# Editing a nanobody against a salmonid Ig-like domain

The target is an Ig-like domain-containing protein from Salmoninae, possibly represented here by a single domain. The site consists mostly of β-strands, where hydrophobic and charged side chains lie together.

Target sequence: GEPSMELLLVPNEELSGSGTQKLMCSGRGFNPQIKWLSGSNQRSAADNERRMREDGHVAVTSHITVTQQEWNEGKDFICEVIDKDLQKIVRKSTSLCTGSL

Starting nanobody: QVQLQESGGGLVQAGGSLRLSCAASGNISGIFITGWYRQAPGKERELVASITVTGVTNYADSVKGRFTISRDNAKNTVYLQMNSLKPEDTAVYYCAAARYREGEEYDLWTPPMDYWGQGTQVTVSS

Backbone model:
């Protein structure tokens, strides 16, 4: 299969006093990896999950936590799915201003 | 607009080393990949190496193990360290970069480069 990406805004159930927003991204391929960016800076994922499917493809899901301040300022957050076996890359971005969830 | 400025080319003896630099300026926030290409006289331009803004690298088979591409995000500069140079590496080397477009898939071997530098000559004498 081809690498793919879904970028979803996960409701942040930890907003009580923490001031954070959680974002989720998923991808699929033979050796997919997810990376996150804010502006030019790579961000570390809060968690990553990999699952081998019956057909031998791999699905990956990744979350990051961003501050509510960053989100409210309208910063763009980019999820990048890269698969070195397929030699493919796909990206999707989101921000408060774009409304893409 | 994005402007790419190469430096570091020159004349070197076989077996020697050079380090090329590509400094990017302008509206660079949408650039997702930068690459080095080369063109020898009478030949087609070919990809030598590329690097994504997140550090994923690709290399042409002819340079694997000898060349290293790297990125300094603070300086918006991509480097090509060329070791064990051979006369066959003689060419004009060009820096190129591509802007991402939402929803598109890109092939890491043939990215649709939008911006090109002026080129820097590398000459390897025997």
């Amino acid at each position: 299969g081809e690498p793919s990406m879904e970028l979803l805004l996960v409701p942040n159930e930890e907003l009580s006093g923490s001031g954070t927003q959680k974002l989720m991204c998923s991808g699929r391929g033979f050796n997919p990896q997810i990376k996150w960016l804010s502006g030019s800076n790579q961000r570390s994922a809060a968690d990553n999950e990999r699952r081998m499917r019956e057909d031998g493809h791999v699905a990956v899901t990744s979350h990051i936590t961003v501050t509510q301040q960053e989100w409210n300022e309208g910063k763009d957050f980019i999820c990048e799915v890269i698969d070195k076996d397929l030699q493919k890359i796909v990206r999707k971005s989101t921000s408060l201003c774009t409304g893409s969830l | 607009q994005v402007q790419l400025q190469e430096s570091g080319g020159g004349l070197v003896q076989a077996g020697g080393s050079l380090r090329l630099s590509c400094a990017a300026s302008g509206n660079i926030s949408g650039i997702f990949i930068t690459g080095w290409y080369r063109q020898a006289p009478g030949k087609e331009r070919e990809l030598v190496a590329s690097i994504t803004v997140t550090g994923v690298t690709n290399y042409a088979d002819s340079v694997k193990g000898r060349f290293t591409i790297s990125r300094d995000n603070a300086k918006n500069t991509v480097y090509l360290q060329m070791n064990s140079l051979k006369p066959e590496d003689t060419a004009v080397y060009y820096c190129a970069a591509a802007r991402y477009r939402e929803g598109e898939e890109y092939d890491l071997w043939t990215p649709p480069m939008d911006y090109w530098g002026q080129g820097t000559q590398v000459t390897v004498s025997s």

Numbering runs sequentially along each chain, without an antibody scheme. All structures and outcomes are computed predictions, and none has been tested experimentally.

Initially, the nanobody's CDR1 meets target Ile89 and Arg91, CDR2 covers the patch around target Lys35 and Glu80, and CDR3 follows the target strand from Gln87 to Ser93. Each round edits the reference, meaning the best nanobody so far.

## Round 1: threonine 57 to proline, glutamate 104 to valine

These edits leave the modelled interface essentially unchanged, and neither is kept. In CDR2, Thr57 has no stable contact, while proline grazes target Lys84. In CDR3, valine brushes target Ile89 and Val90 much as glutamate does, suggesting that both positions are peripheral.

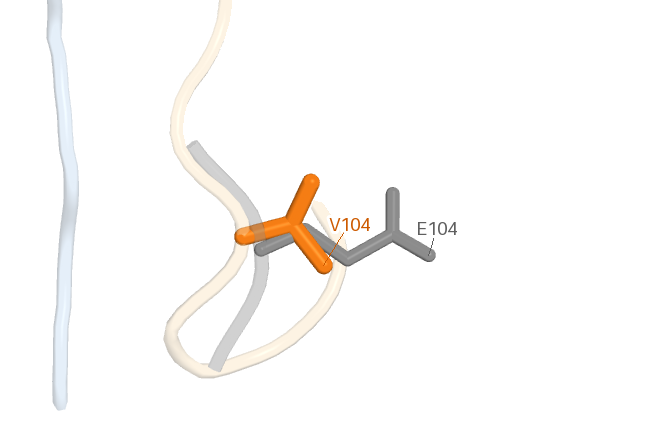
Glutamate 104 to valine, with the old side chain gray and the new orange; target residues, blue elsewhere, are too distant to appear. The close-ups each come from a single predicted structure, whose polar contacts are dashed; the text counts only contacts that most of the models share.

## Round 2: glutamate 105 to serine, leucine 108 to proline

With this CDR3 pair, the modelled interface deteriorates sharply, and the reference stands. Leu108 lies against target Gln87, Lys88 and Ile89, sharing a backbone hydrogen bond with Gln87. Proline lacks an amide hydrogen and may disrupt that pairing, although the variant cannot be placed reliably.

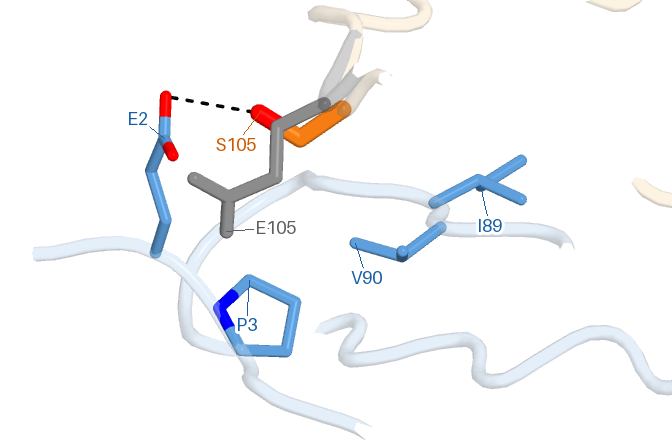
Glutamate 105 to serine, beside target Ile89 and Val90.

## Round 3: threonine 54 to proline, tyrosine 100 to leucine

The modelled interface deteriorates greatly, so both edits are dropped. Thr54 in CDR2 nestles among target Lys35, Leu37 and Gln42 and hydrogen-bonds to Glu80, while Tyr100 in CDR3 rests on target Arg91. Losing either the hydroxyl or the ring could matter, but the new contacts are uncertain.

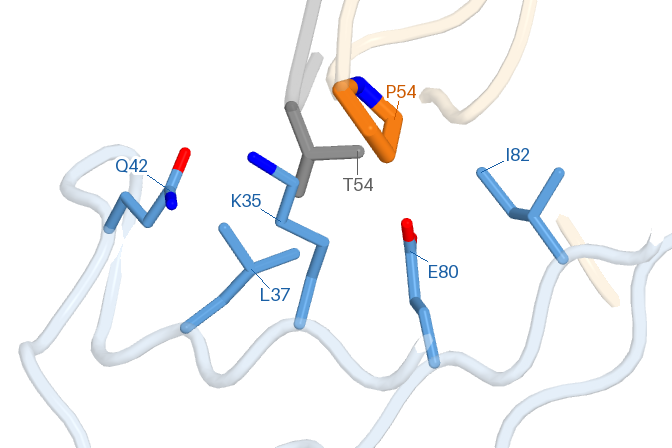
Threonine 54 to proline, among target Lys35, Leu37 and Glu80.

## Round 4: tyrosine 100 to aspartate, glutamate 105 to aspartate

Here the modelled interface deteriorates, and the reference is retained. No dependable arrangement emerges. Since Glu105 only skims target Ile89 and Val90, the likelier cost is removing the ring from target Arg91, despite aspartate's complementary charge.

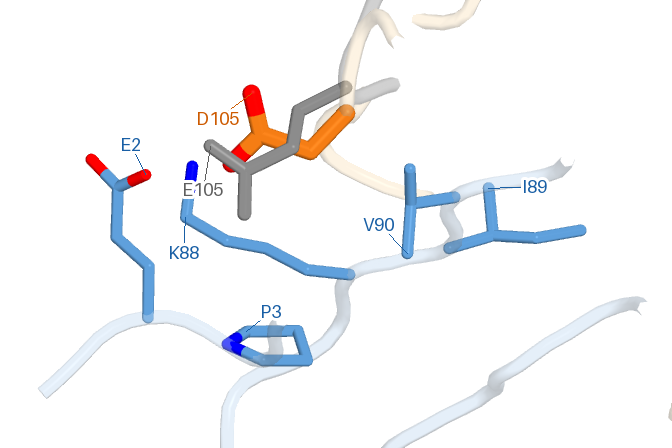
Glutamate 105 to aspartate, near target Lys88, Ile89 and Val90.

## Round 5: phenylalanine 32 to histidine, glutamate 105 to isoleucine, aspartate 107 to lysine

The modelled interface holds roughly steady, and the edits are not adopted. In CDR1, histidine gives up phenylalanine's packing on target Ile89 but hydrogen-bonds to Arg91. Ile105 settles against target Glu2, Pro3, Lys88 and Val90, while position 107 stays marginal. Elsewhere, Asn73 bonds to target Ser40 and Thr54 loses its packing on target Gln42. Gains and losses may cancel.

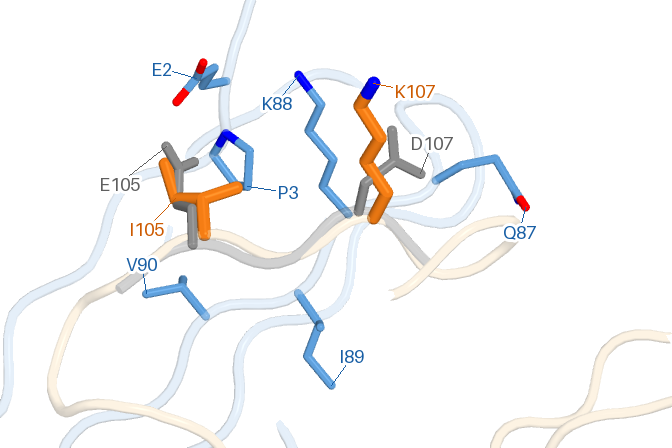
Glutamate 105 to isoleucine and aspartate 107 to lysine, near target Gln87, Lys88 and Val90.

## Round 6: threonine 54 to alanine, glutamate 105 to serine, leucine 108 to valine

A large deterioration of the modelled interface follows, leaving the reference in place. Alanine cannot reproduce threonine's bond to target Glu80, and valine has less reach than leucine toward target Ile89. Either might explain why the nanobody finds no convincing position.

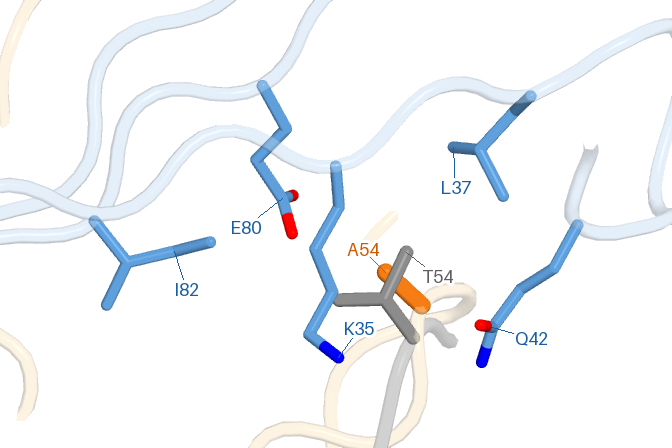
Threonine 54 to alanine, with target Lys35, Gln42 and Glu80.

## Round 7: asparagine 58 to alanine, glutamate 105 to methionine

The modelled interface deteriorates, and this pair is discarded. Asn58 in CDR2 only brushes target Gln87, and Glu105 is just as lightly engaged. With no reliable placement for the variant, the contacts do not explain the result.

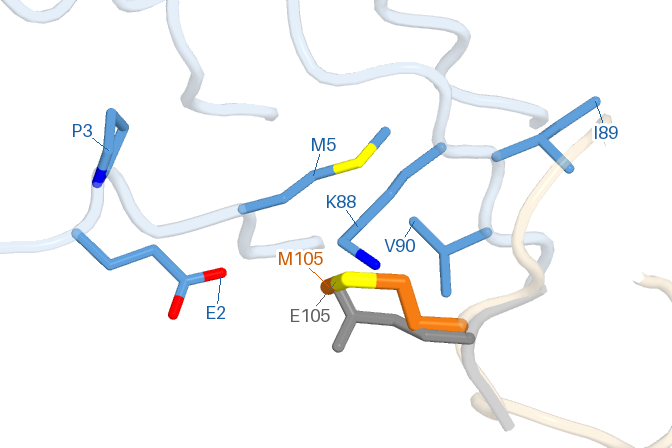
Glutamate 105 to methionine, near target Met5, Lys88 and Val90.

## Round 8: phenylalanine 32 to glutamate, threonine 54 to tyrosine

Under these edits the modelled interface deteriorates severely, and neither survives. The new geometry is unresolved. Glutamate plausibly puts charge where phenylalanine covers the target's hydrophobic Ile89, and tyrosine may be too bulky for threonine's place beside target Glu80.

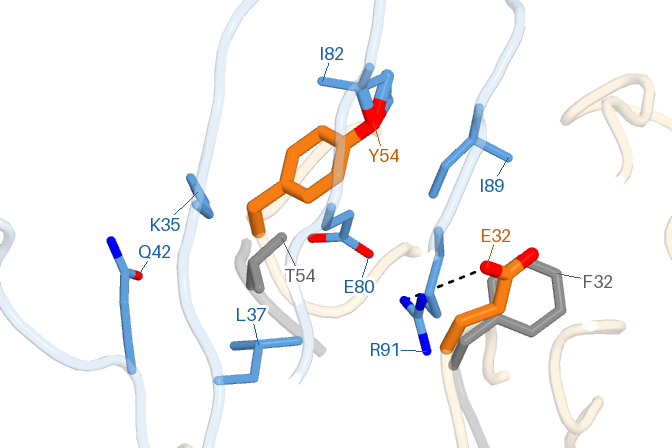
Threonine 54 to tyrosine and phenylalanine 32 to glutamate, with target Glu80, Ile89 and Arg91.

## Round 9: threonine 54 to aspartate, leucine 108 to isoleucine

The reference stays, as the modelled interface deteriorates steeply. Aspartate would bring negative charge to target Glu80, threonine's bonding partner, while isoleucine's branching may fit poorly against target Gln87 and Ile89. No trustworthy complex is available to separate these explanations.

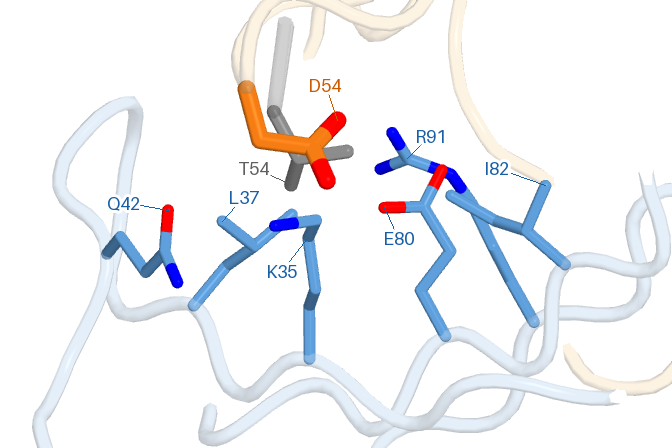
Threonine 54 to aspartate, beside target Lys35 and Glu80.

## Round 10: phenylalanine 32 to methionine, valine 53 to tyrosine, threonine 54 to methionine

The modelled interface deteriorates greatly, and the set is rejected. Placement is again uncertain. Val53 ordinarily leans on target Leu37, so enlarging both it and its neighbour may crowd CDR2, besides removing the hydroxyl that engages target Glu80.

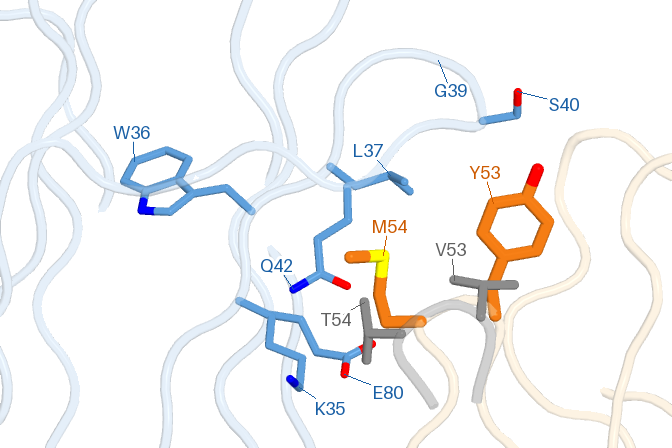
Threonine 54 to methionine and valine 53 to tyrosine, near target Leu37, Gln42 and Glu80.

## Round 11: phenylalanine 32 to leucine, valine 53 to serine, glutamate 102 to aspartate

The modelled interface improves, and this design becomes the reference. Ser53 exchanges packing on target Leu37 for a hydrogen bond to Arg91, whose guanidinium suits a hydroxyl partner. Leu32 preserves contact with target Ile89 and Arg91, and Asp102 in CDR3 still meets target Lys92 and bonds to Ser93. Thr52 and Leu108 gain packing on target Ile89 and Ile82, respectively. Smaller side chains may allow a closer fit, though no edit is isolated.

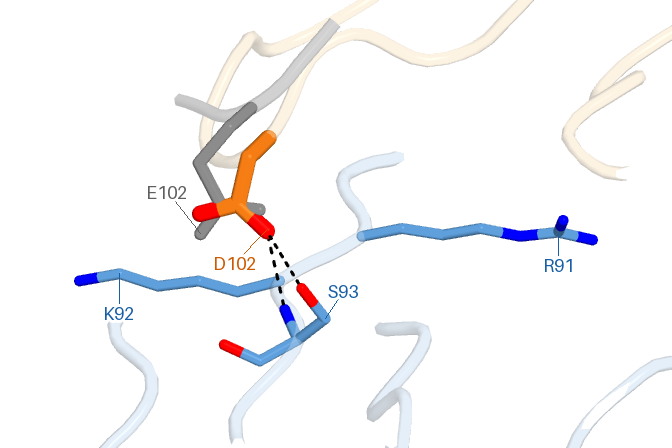
Glutamate 102 to aspartate, alongside target Arg91, Lys92 and Ser93.

## Round 12: threonine 52 to aspartate, tyrosine 106 to phenylalanine, aspartate 107 to serine

This combination makes the modelled interface deteriorate sharply and is set aside. Its contacts cannot be assigned. Phenylalanine could in principle retain Tyr106's backbone bond to target Ile89, so suspicion falls on the charge replacing Thr52 against that same hydrophobic residue.

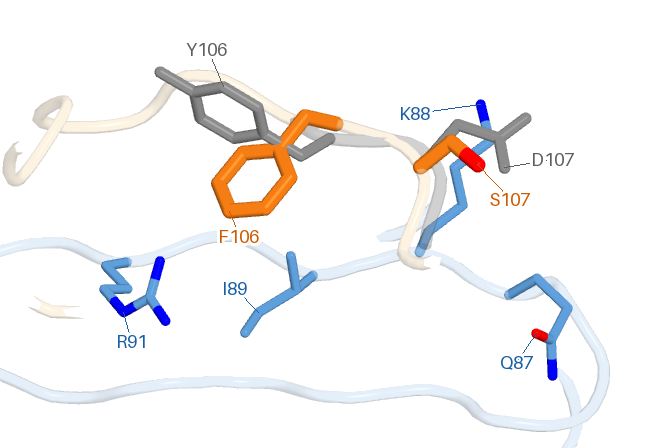
Tyrosine 106 to phenylalanine and aspartate 107 to serine, along target Gln87, Lys88 and Ile89.

## Round 13: tyrosine 100 to tryptophan, aspartate 107 to asparagine

Both edits are carried forward, because the modelled interface improves. Like tyrosine, Trp100 lies on target Ile78 and Arg91, and its broader ring may cover them better. Asn107 grazes target Gln87 but no longer Lys88, and removing its predecessor's charge could also contribute.

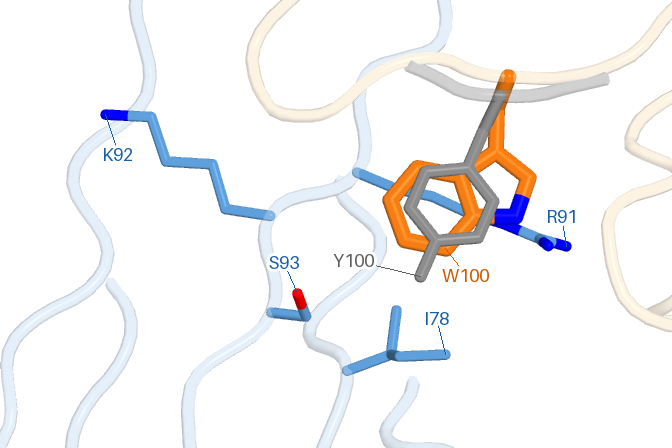
Tyrosine 100 to tryptophan, with target Ile78 and Arg91.

## Round 14: tyrosine 106 to proline, leucine 108 to tyrosine

The modelled interface deteriorates severely, and the reference is unchanged. Tyr106 and Leu108 pair through their backbones with target Ile89 and Gln87. Proline may break that pairing and tyrosine may overfill leucine's space, although the variant has no well-defined position.

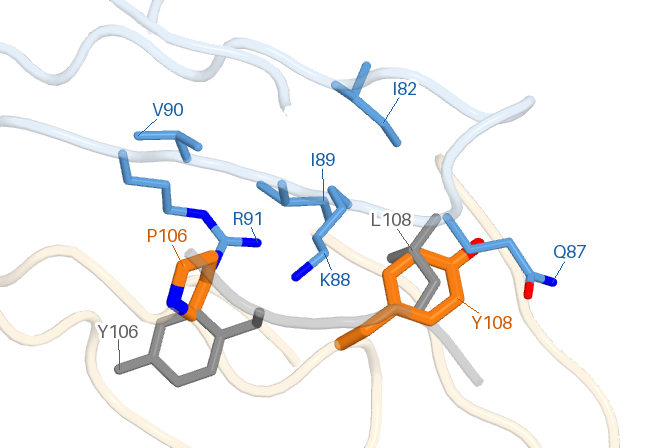
Leucine 108 to tyrosine and tyrosine 106 to proline, beside target Ile82, Gln87 and Ile89.

## Round 15: glutamate 104 to alanine, asparagine 107 to phenylalanine, leucine 108 to arginine

These edits bring a large deterioration of the modelled interface and are dropped. Position 104 remains peripheral, and Phe107 gains packing on target Lys88. Arg108, however, merely brushes target Gln87, losing leucine's packing and backbone bond, while CDR2 loses contacts with target Lys84. A charged side chain probably suits leucine's hydrophobic seat poorly.

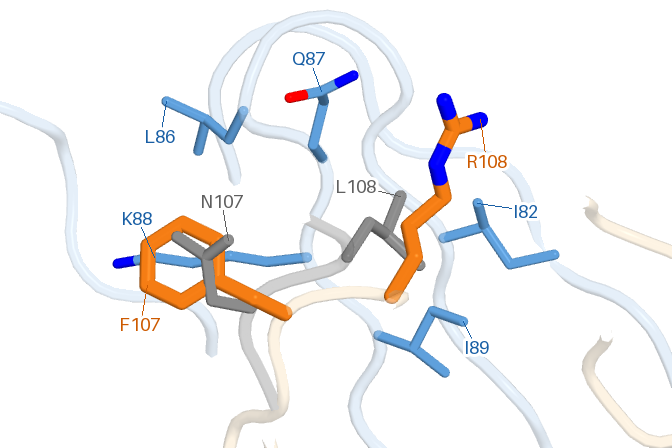
Leucine 108 to arginine and asparagine 107 to phenylalanine, near target Ile82, Gln87 and Lys88.

## Round 16: serine 53 to glutamine, tryptophan 100 to isoleucine

The modelled interface deteriorates steeply, so neither edit is kept. Gln53 retains the bond to target Arg91 and adds packing there, but Ile100 reaches target Arg91 without Ile78. Trp109 engages target Gln87, while Val56 loses target Lys84. Either the missing ring or the longer side chain at 53 could be responsible.

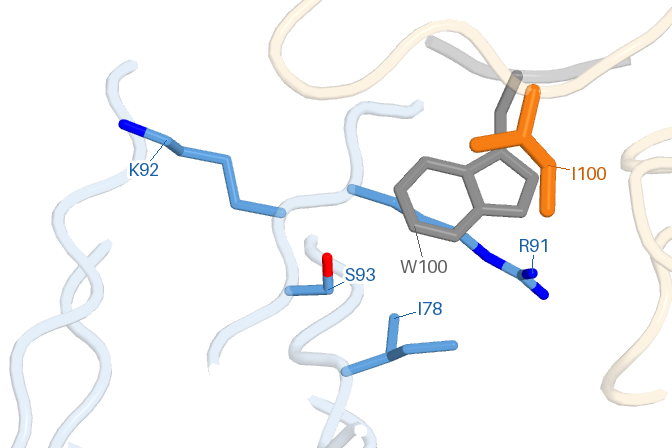
Tryptophan 100 to isoleucine, with target Ile78 and Arg91.

## Round 17: alanine 98 to leucine, tryptophan 109 to leucine

With these CDR3 edits the modelled interface improves, giving a new reference. Leu109 sits against target Gln87, which tryptophan only skims in the preceding reference. Position 98 has no stable target contact before or after, so any effect is presumably indirect. Tyr106 regains packing on target Ile89, although Thr54 loses its backbone bond to target Gln42 and its packing on Glu80.

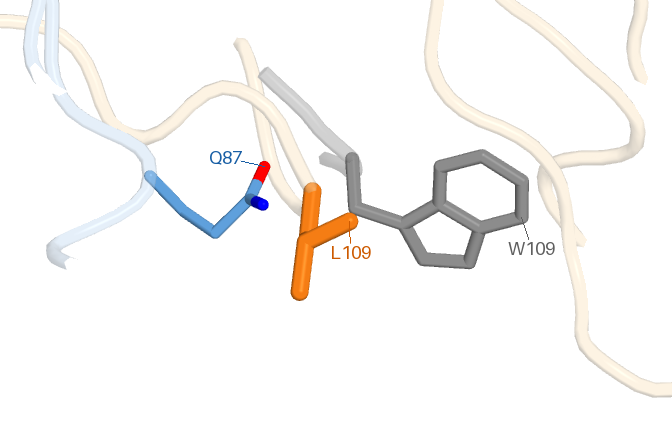
Tryptophan 109 to leucine, beside target Gln87.

## The resulting design and what the predictions favor

The design from round 17 is the best overall, with a confidently modelled interface that improves greatly on the start. It carries Leu32, Ser53, Leu98, Trp100, Asp102, Asn107 and Leu109.

Final nanobody: QVQLQESGGGLVQAGGSLRLSCAASGNISGILITGWYRQAPGKERELVASITSTGVTNYADSVKGRFTISRDNAKNTVYLQMNSLKPEDTAVYYCAALRWRDGEEYNLLTPPMDYWGQGTQVTVSS

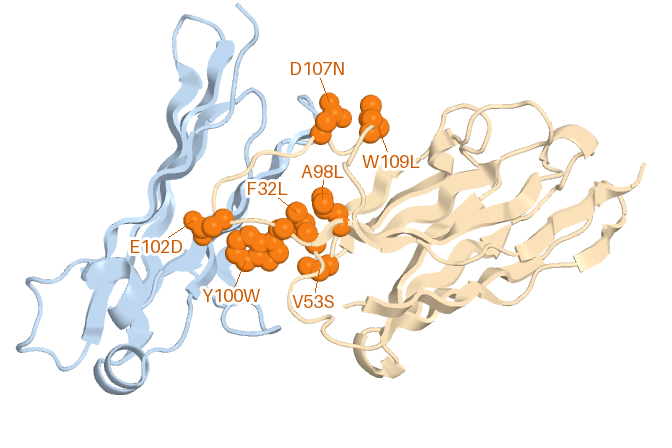
The whole final complex, with the target pale blue, the nanobody pale orange and side chains that differ from the start as orange spheres.

The predictions favor a CDR3 that pairs with the target strand, with the backbones of Gly103, Tyr106 and Leu108 bonding to target Arg91, Ile89 and Gln87. Around target Ile89 and Arg91, they favor leucine at binder position 32, threonine at 52, a small hydrogen-bonding residue at 53 and a broad aromatic at 100. Thr54 supplies a compact hydroxyl for target Lys35 and Glu80, Val56 covers target Ile82, and Leu109 meets target Gln87. Among the acidic residues, Asp102 bonds to target Ser93, and Glu105 ends in a salt bridge with target Lys88.

Every design that replaces Thr54 or Leu108 fares far worse, although always with other edits present. With that caveat, the predictions favor keeping both, and avoiding proline in the paired stretch of CDR3, charge against the target's Ile82 and Ile89, bulk at binder positions 53 and 54, and loss of the ring at 100.